Picture a small, mostly helical protein that offers a binder two things at once: a greasy patch, and acidic side chains sitting right beside it. Oily residues on the binder want the patch, but every one placed there has an acid for a neighbour, and a carboxylate buried without a partner is costly. The problem is to cover the grease and still give the acids something polar to hold.

The target was the YozE SAM-like domain-containing protein from an unclassified *Phenylobacterium*. The binder was a nanobody, a single antibody domain that reaches its target mainly through three loops, CDR1, CDR2 and CDR3. Every structure and every outcome here was computed, not measured, and any of them could be wrong.

Target sequence: MALTFRAYIKEAVVTDTPTGGFIADAKQDPGLPEAACWAELRDYLKTRRVGRQAIRDALYAWREFEVARGPEA
Starting nanobody: EVQLVESGGGVVQPGGSLRLSCVASRIDISTLTMAWYRQTPGNQRDWLATILPKGTAAYADSVKGRFTVSRDNAKNTVYLQMNSLRPEDTALYYCRDLPHDYWGQGTLVTVSS

In silico complex, binder last:
């Protein structure tokens, strides 16, 4: 089965890091999209008026998810 | 130093089974996404399976239905159960700590008559 972004966030552990901060916020966000690509997640975050640092933190989390999902996604 | 040590490789006939282990030391993997890869000579490492901290798993199409990844966080260990092995599964098998990009030394699996 393909790994989805929301499943990844659900199981991710919040660490004391900037990426951990994004993950904590994402876990509490009922509007978090089942994004198929970074652009979809990024565009969603822009509508939430997050800062540039928060976008960077999200990108790191997205890249971890991409590696976890594997190249076949 | 952090170490991941794979074991359980060996020589097995086609159709056979093996269970690989990856034991971590000096890092607690209970909160980490872990993965298995394999590599044949002259090729890049191929992703096989990922396992999330609480056990949700994903698989490459080439092994789906034949391989099962699991974890025992109390033993700081990840497993790869390999069933219905084929000659093309012959490779060096690695576990990987995805967040930190740590790799083990690999364990060799040979599937041959």

Both chains are numbered straight along the sequence, so the nanobody numbers follow no antibody scheme.

On the target, the acids to watch are E11 and E64. The greasy surface comes from L3, Y8, V13, V67 and A68, with R69, G70 and P71 at one edge. In the starting model, the nanobody's CDR2 did most of the work. Its L52 lay against target L3, Y8 and E11, while the stretch from K54 to T56 made a run of hydrogen bonds to target E11. T50 bonded to the backbone of target A68. From CDR3, L98 covered target V67 and A68; from the framework, W47 sat on R69, G70 and P71. CDR1 added T31 against target V13. That was our first baseline, and each round changed the best design so far.

The first round made the substitution T56H, in CDR2. The threonine held target E11 twice, once through its own backbone and once through its side chain. Histidine is larger, but it is still polar and can hydrogen bond. What would you expect? The variant was predicted to weaken binding, and by a large margin, so the baseline stayed. The model could not place H56 reliably, which means no new contacts can be read. Perhaps the bulkier ring did not fit where a small hydroxyl side chain had.

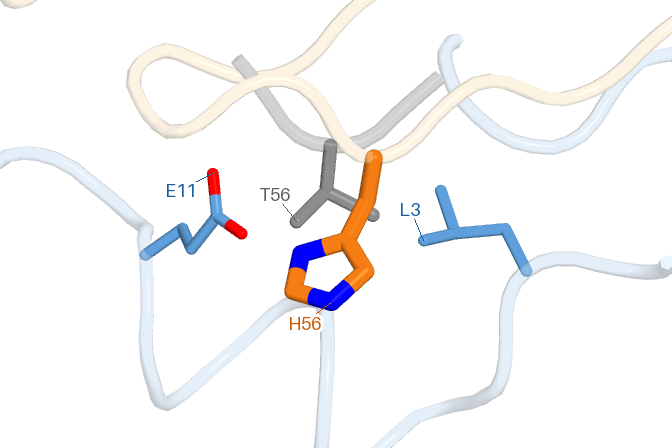
T56H on the nanobody, with the old side chain in gray, the new one in orange, and target residues L3 and E11 in blue. The close-ups each come from a single predicted structure, whose polar contacts are dashed; only those that persist from model to model count as bonds in the text.

The next round took the same position the other way, with T56V. Valine is close to threonine in size and shape but has no hydroxyl, so it tests the side-chain bond to target E11 more than the space around it. Predicted binding was sharply reduced, and the baseline held. Again no dependable placement came out for the new residue. The likely reason is that valine cannot offer E11 a side-chain hydrogen bond.

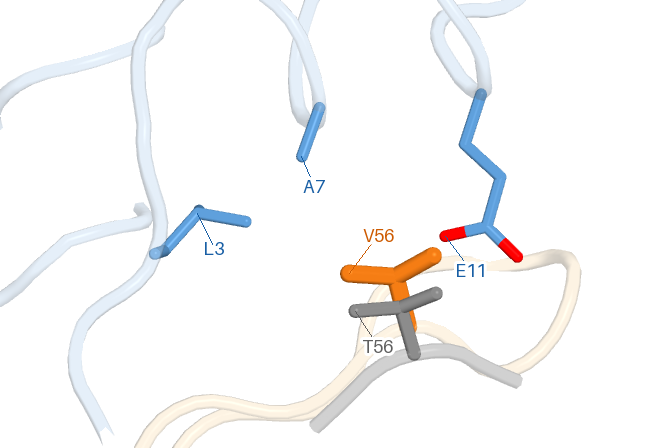
T56V on the nanobody, near target residues L3, A7 and E11.

Round three moved to CDR3 with R96Y. The arginine had only a light touch on target V67, so this swapped a long, positively charged side chain for an aromatic one at the fringe of the contact. It came out behind in the prediction, by a clear but not drastic step, and was not carried forward. Y96 touched V67 about as lightly as R96 had, and the neighbouring L98 even picked up contact with target E64. The contacts do not explain the loss.

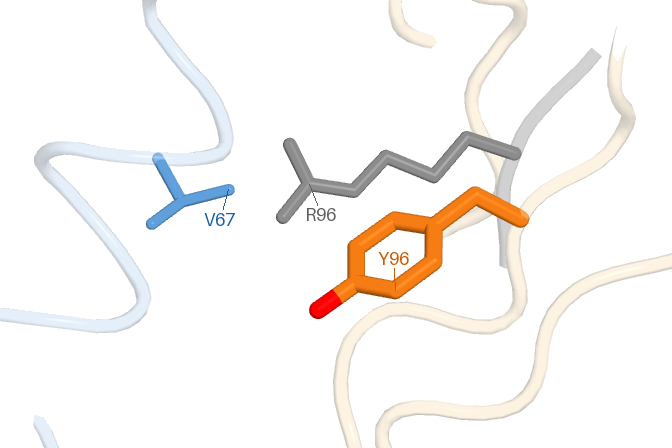
R96Y on the nanobody, beside target residue V67.

Two substitutions arrived together in the fourth round, T50M/P99E. T50, in CDR2, used its side chain to bond to the backbone of target A68 and also rested against that residue. P99, in CDR3, had no steady contact with the target. The pair was a far poorer predicted binder, and the baseline was kept. Neither new residue could be placed with confidence. Methionine cannot make threonine's hydrogen bond, and glutamate adds negative charge on a loop that faces an acidic target, so either could have hurt; this round cannot separate them.

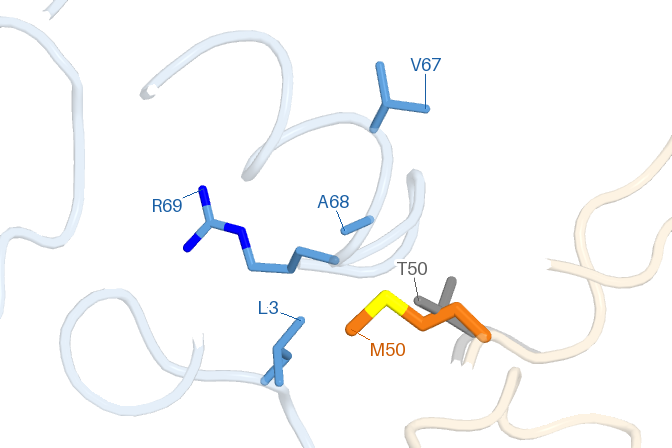
T50M on the nanobody, laid onto the earlier design's pose, near target residues L3, V67, A68 and R69.

Round five returned to position 99 alone, with P99K. The proline was still making no steady contact, and lysine brought length and a positive charge. This one was predicted to strengthen binding, and it became the new baseline. K99 made light contact with target T15 and E64. A positive charge near the acidic E64 is a plausible source of the gain.

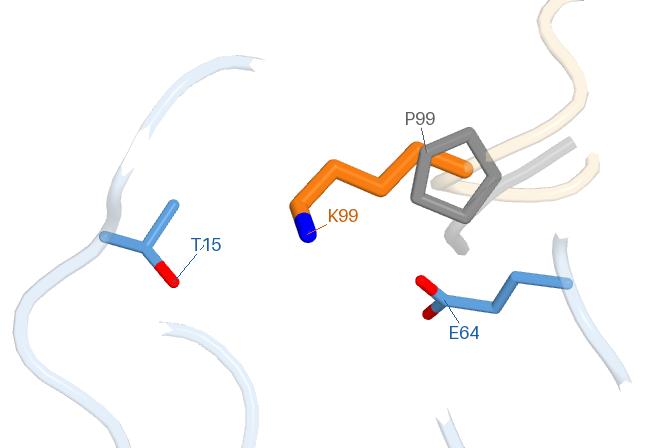
P99K on the nanobody, near target residues T15 and E64.

From that design, the sixth round made K54R/G55L in CDR2. Both original residues bonded to target E11 through their backbones, and K54 also lay against it. Arginine keeps the positive charge; leucine puts a branched, oily side chain where glycine had none. The double variant was expected to be a much weaker binder, so the baseline did not move. There was no reliable pose for either residue. The added bulk at 55 may have disturbed the loop, but the two changes were never split.

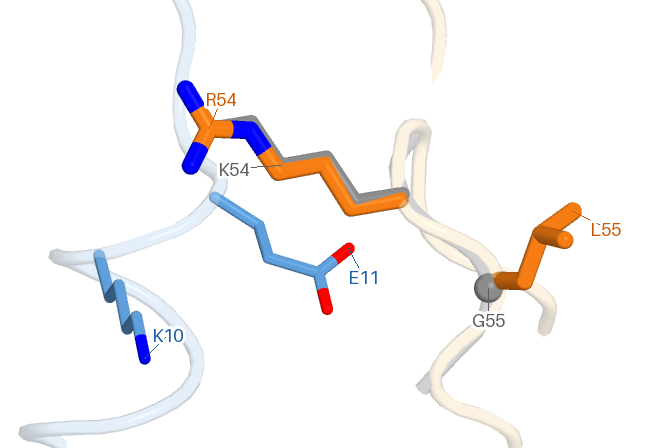
K54R and G55L on the nanobody, near target residues K10 and E11.

Next came L98I, in CDR3, about as quiet a substitution as there is: same atoms, same oiliness, with the branch moved closer to the backbone. The leucine covered target V67 and A68. Would such a small change register at all? Predicted binding was improved, and the isoleucine was carried forward. I98 covered the same two target residues, V67 and A68. The contact list therefore does not account for the gain; a slightly better match of shape is possible, but that is a guess.

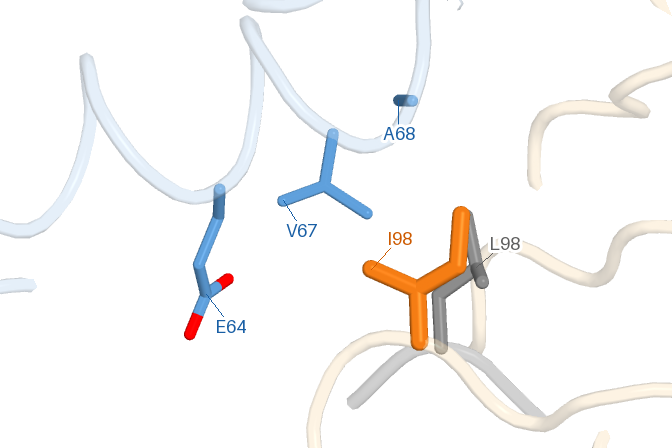
L98I on the nanobody, near target residues E64, V67 and A68.

Round eight paired L52A with R96Y. L52, from CDR2, reached into the greasy patch against target L3, Y8 and E11, and alanine cuts that side chain down to a stub. R96 was still only grazing target V67. The combination fell far behind in the prediction, and the baseline stood. Neither residue could be placed with any trust. R96Y had already come out behind by itself, though by less, so losing the leucine's oily bulk probably added to the damage.

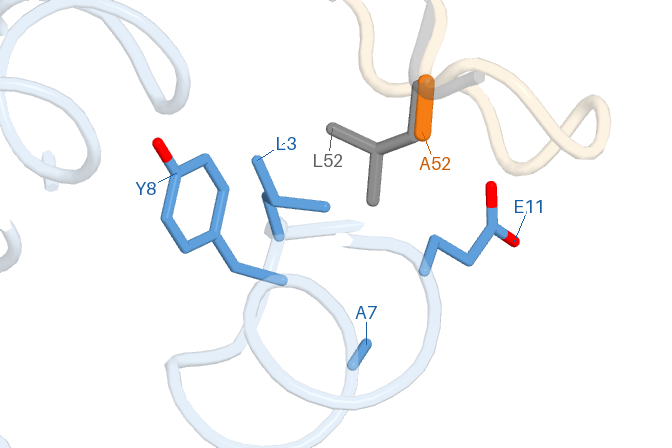
L52A on the nanobody, laid onto the earlier design's pose, near target residues L3, A7, Y8 and E11.

In round nine the substitution was P53I, at the turn of CDR2. The proline rested against target E11. Isoleucine is oily too, but it is more flexible, and unlike proline it has a backbone NH free to hydrogen bond. The variant was a poorer predicted binder, and the baseline was retained. On paper the new residue looked busier: I53 gained a backbone bond to E11 and sat against target A12 and V13. More contacts did not mean a better prediction here, and the contacts do not say why.

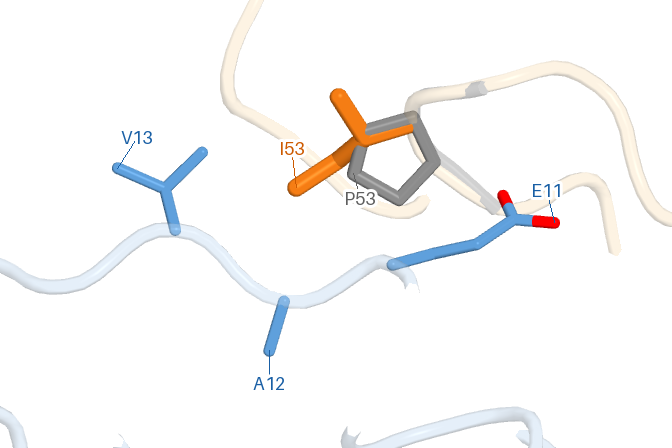
P53I on the nanobody, near target residues E11, A12 and V13.

Round ten changed two lysines at once, K54G/K99N. K54 gave target E11 a backbone bond and some side-chain contact, and K99 by now lay against target E64. Both positive charges were to go, one replaced by no side chain at all, the other by a short polar one. With two acids nearby, you might want to place your bet before reading on. The double variant came out ahead in the prediction and became the baseline. G54 kept the backbone bond to E11, N99 lightly touched target Y8, Y60 and E64, and the neighbouring P53 now reached V13. Asparagine is neutral but can still hydrogen bond, which may suit a spot between two tyrosines and an acid. How the gain divides between the two substitutions was not shown by this round.

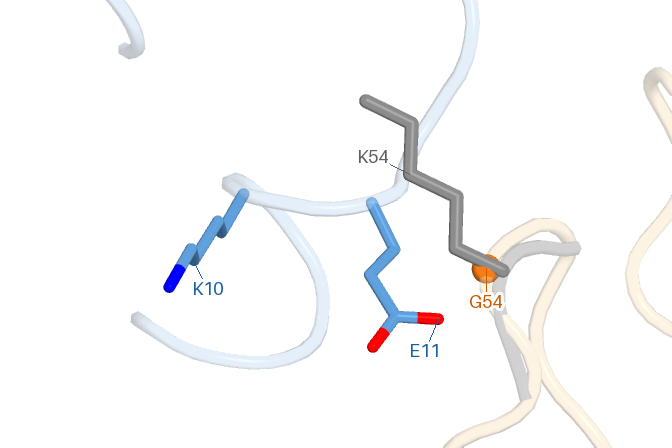
K54G on the nanobody, near target residues K10 and E11.

The eleventh round put the lysine back and added a change elsewhere: I29L/G54K. I29, in CDR1, had no steady contact with the target, and G54 held E11 through its backbone alone. Predicted binding was essentially unchanged, so the baseline stayed as it was. L29 still touched nothing steadily, while K54 kept the backbone bond and regained its side-chain contact with E11. Its charge seems to have brought little net benefit, unless the two changes cancelled out.

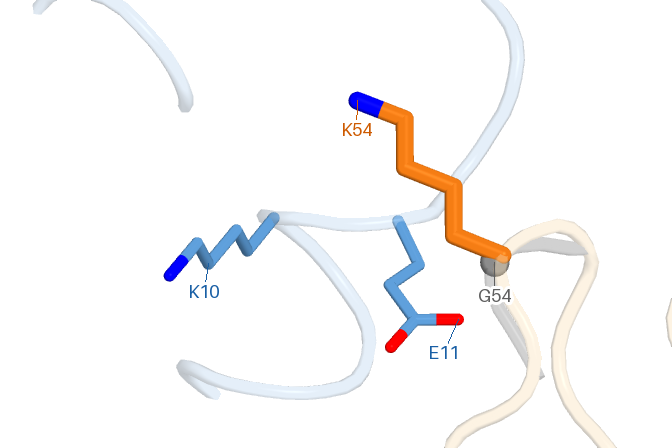
G54K on the nanobody, near target residues K10 and E11.

Round twelve used the same lysine with a different partner, G54K/N99M. N99 had its light contacts with target Y8, Y60 and E64, and methionine is longer and oily where asparagine is polar. The pair was predicted to weaken binding, and it was dropped. K54 again bonded to and lay against E11, but M99 kept only a light touch on E64, and P53 lost its contact with V13. Because G54K had made no visible difference alongside I29L, suspicion falls on N99M, probably because an oily side chain suits the acidic E64 poorly.

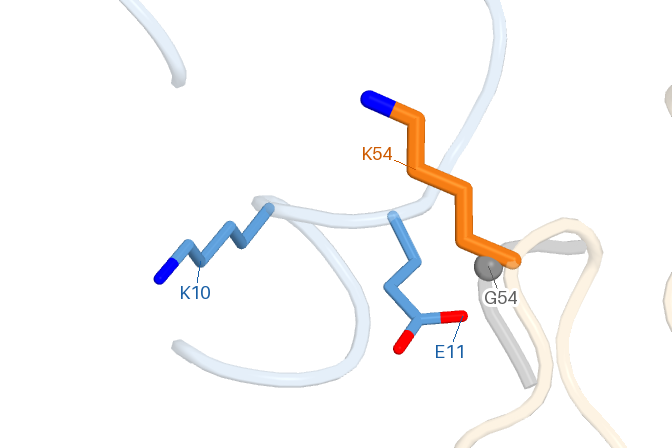
G54K on the nanobody, near target residues K10 and E11.

T56V then returned, this time on the improved baseline. T56 was still bonding to target E11 with both backbone and side chain. Might the better surroundings now tolerate valine? They did not: predicted binding was again greatly reduced, and the threonine stayed. This time the model did place the residue. V56 kept the backbone bond and lay against E11, so what had gone was the side-chain hydrogen bond. That is the simplest reading of the loss.

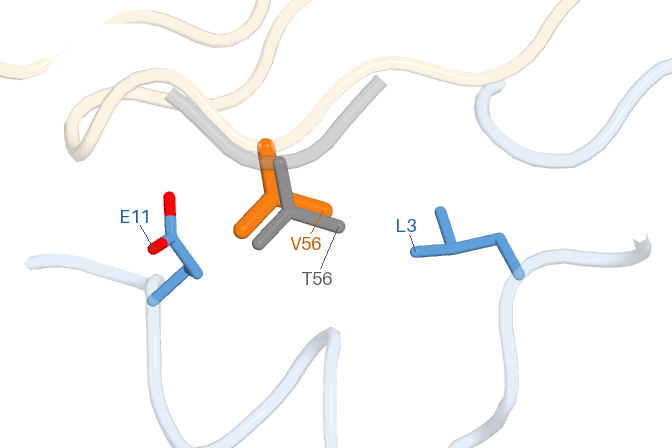
T56V on the nanobody, near target residues L3 and E11.

The fourteenth round worked on CDR3 with I98L/N99M. I98 covered target V67 and A68; N99 lightly touched Y8, Y60 and E64. The first change undid an earlier one, and the second repeated the methionine. Together they were expected to make a weaker binder, and the baseline stood. L98 covered the same V67 and A68, while M99 touched Y8 and E64 but no longer Y60. Swapping a polar side chain for an oily one beside E64 may again be part of it, though the share due to position 98 is open.

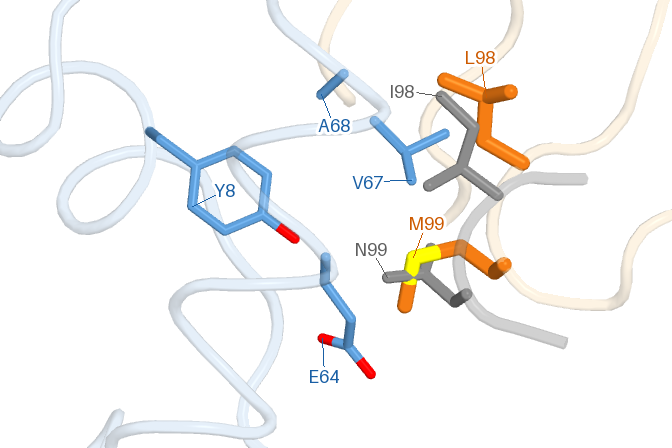
I98L and N99M on the nanobody, near target residues Y8, E64, V67 and A68.

I29L was next tried by itself. The isoleucine in CDR1 made no steady contact, and leucine is its near twin. In the prediction the two designs were level, and the baseline was kept. L29 made no steady contact either, so there was little at the interface to change.

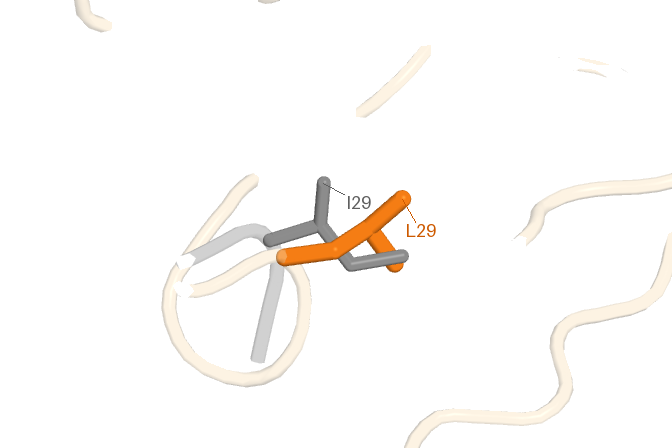
I29L on the nanobody, with no target residue close enough to be drawn.

Round sixteen brought the largest side chain of all to position 56, with T56W. Threonine's two kinds of bond to target E11 were at stake, against a broad aromatic surface that might find the nearby grease. The variant was a far poorer predicted binder, and threonine remained. The tryptophan could not be placed with confidence. Its bulk, and the loss of the hydroxyl, are both reasonable suspects.

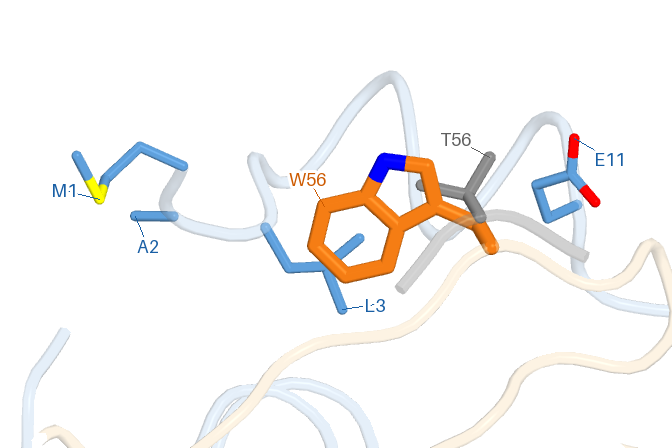
T56W on the nanobody, near target residues M1, A2, L3 and E11.

Then came L52Q. The leucine lay against target L3, Y8 and E11, and glutamine is of similar length but polar, with the means to hydrogen bond. The substitution was predicted to weaken binding severely, and it was not adopted. Q52 still lay against all three residues, and its side chain even bonded to the backbone of Y8, but the neighbouring T56 lost its backbone bond to E11. Putting a polar group against a largely greasy surface probably cost more than the new bond returned.

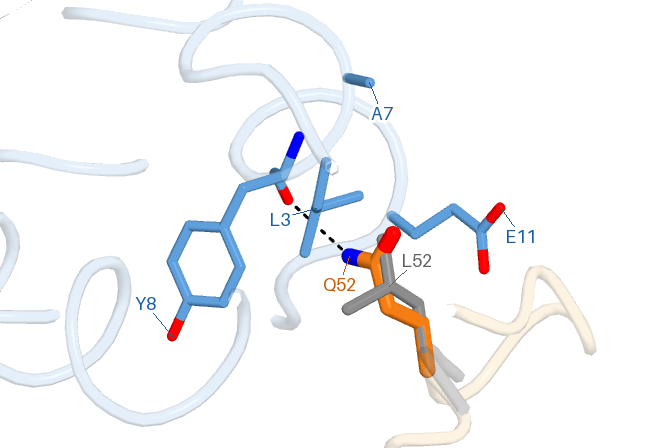
L52Q on the nanobody, near target residues L3, A7, Y8 and E11.

The eighteenth round isolated L52A. The same contacts with target L3, Y8 and E11 were in play, now with R96 left alone. Predicted binding dropped steeply, and the baseline held. No trustworthy position emerged for A52. Alanine is oily but small, so the likely lack is bulk to cover the patch.

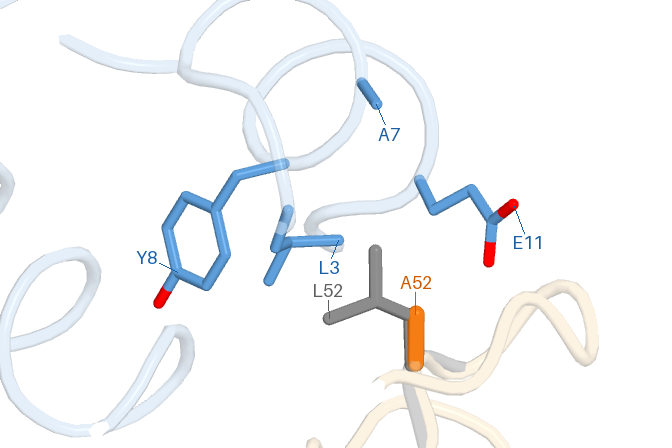
L52A on the nanobody, laid onto the earlier design's pose, near target residues L3, A7, Y8 and E11.

Round nineteen isolated T50M in the same way. T50 was bonding through its side chain to the backbone of target A68 and resting against it. The methionine variant came out far behind in the prediction, and T50 stayed. M50 could not be placed reliably. Without P99E in the picture, T50M was enough for a large predicted loss, plausibly because methionine cannot replace the hydroxyl's hydrogen bond.

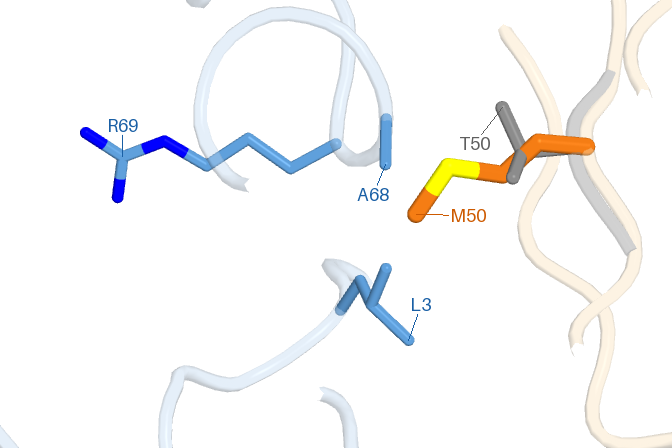
T50M on the nanobody, laid onto the earlier design's pose, near target residues L3, A68 and R69.

That was the last round, and the best design overall was the one from round ten. It differs from the start by K54G, L98I and P99N, and it is predicted to bind far more strongly than the starting nanobody.

Final nanobody: EVQLVESGGGVVQPGGSLRLSCVASRIDISTLTMAWYRQTPGNQRDWLATILPGGTAAYADSVKGRFTVSRDNAKNTVYLQMNSLRPEDTALYYCRDINHDYWGQGTLVTVSS

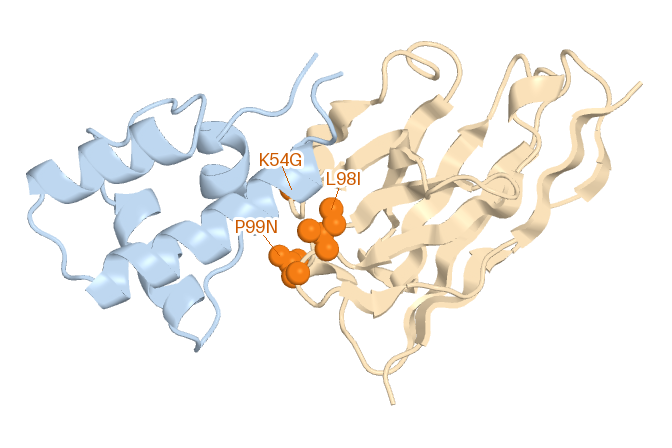
The whole final complex, with the target in pale blue, the nanobody in pale orange, and the side chains that differ from the start as orange spheres.

So what do the predictions favor in a binder for this target? First, satisfy E11. Position 56 wants a small side chain with a hydroxyl: histidine, valine and tryptophan all lost heavily there. Keep the CDR2 backbone bonds at 54 and 55 as well. Position 54 seems to need no side chain, since glycine and lysine came out about level, while leucine at 55 is a risk seen only in company with K54R.

Second, fill the greasy patch by L3 and Y8 with a full-sized oily side chain at position 52. Alanine was too little, and glutamine was too polar. Third, keep threonine at position 50 for its bond to the backbone of A68, and do not trade it for methionine.

In CDR3, position 98 wants a branched oily residue over V67 and A68, with isoleucine predicted to be better than leucine. Position 99, near E64, favors a polar side chain: lysine improved on proline, and asparagine arrived in a better design still, though together with K54G. Methionine there is best avoided, with the caution that it was never tested alone. Leave R96 and P53 as they are, even though the contacts do not tell us why, and spend little effort on position 29, which seems not to matter. The broader lesson is that a longer list of contacts did not always mean a better predicted binder. On this surface, matching the chemistry of each spot counted for more.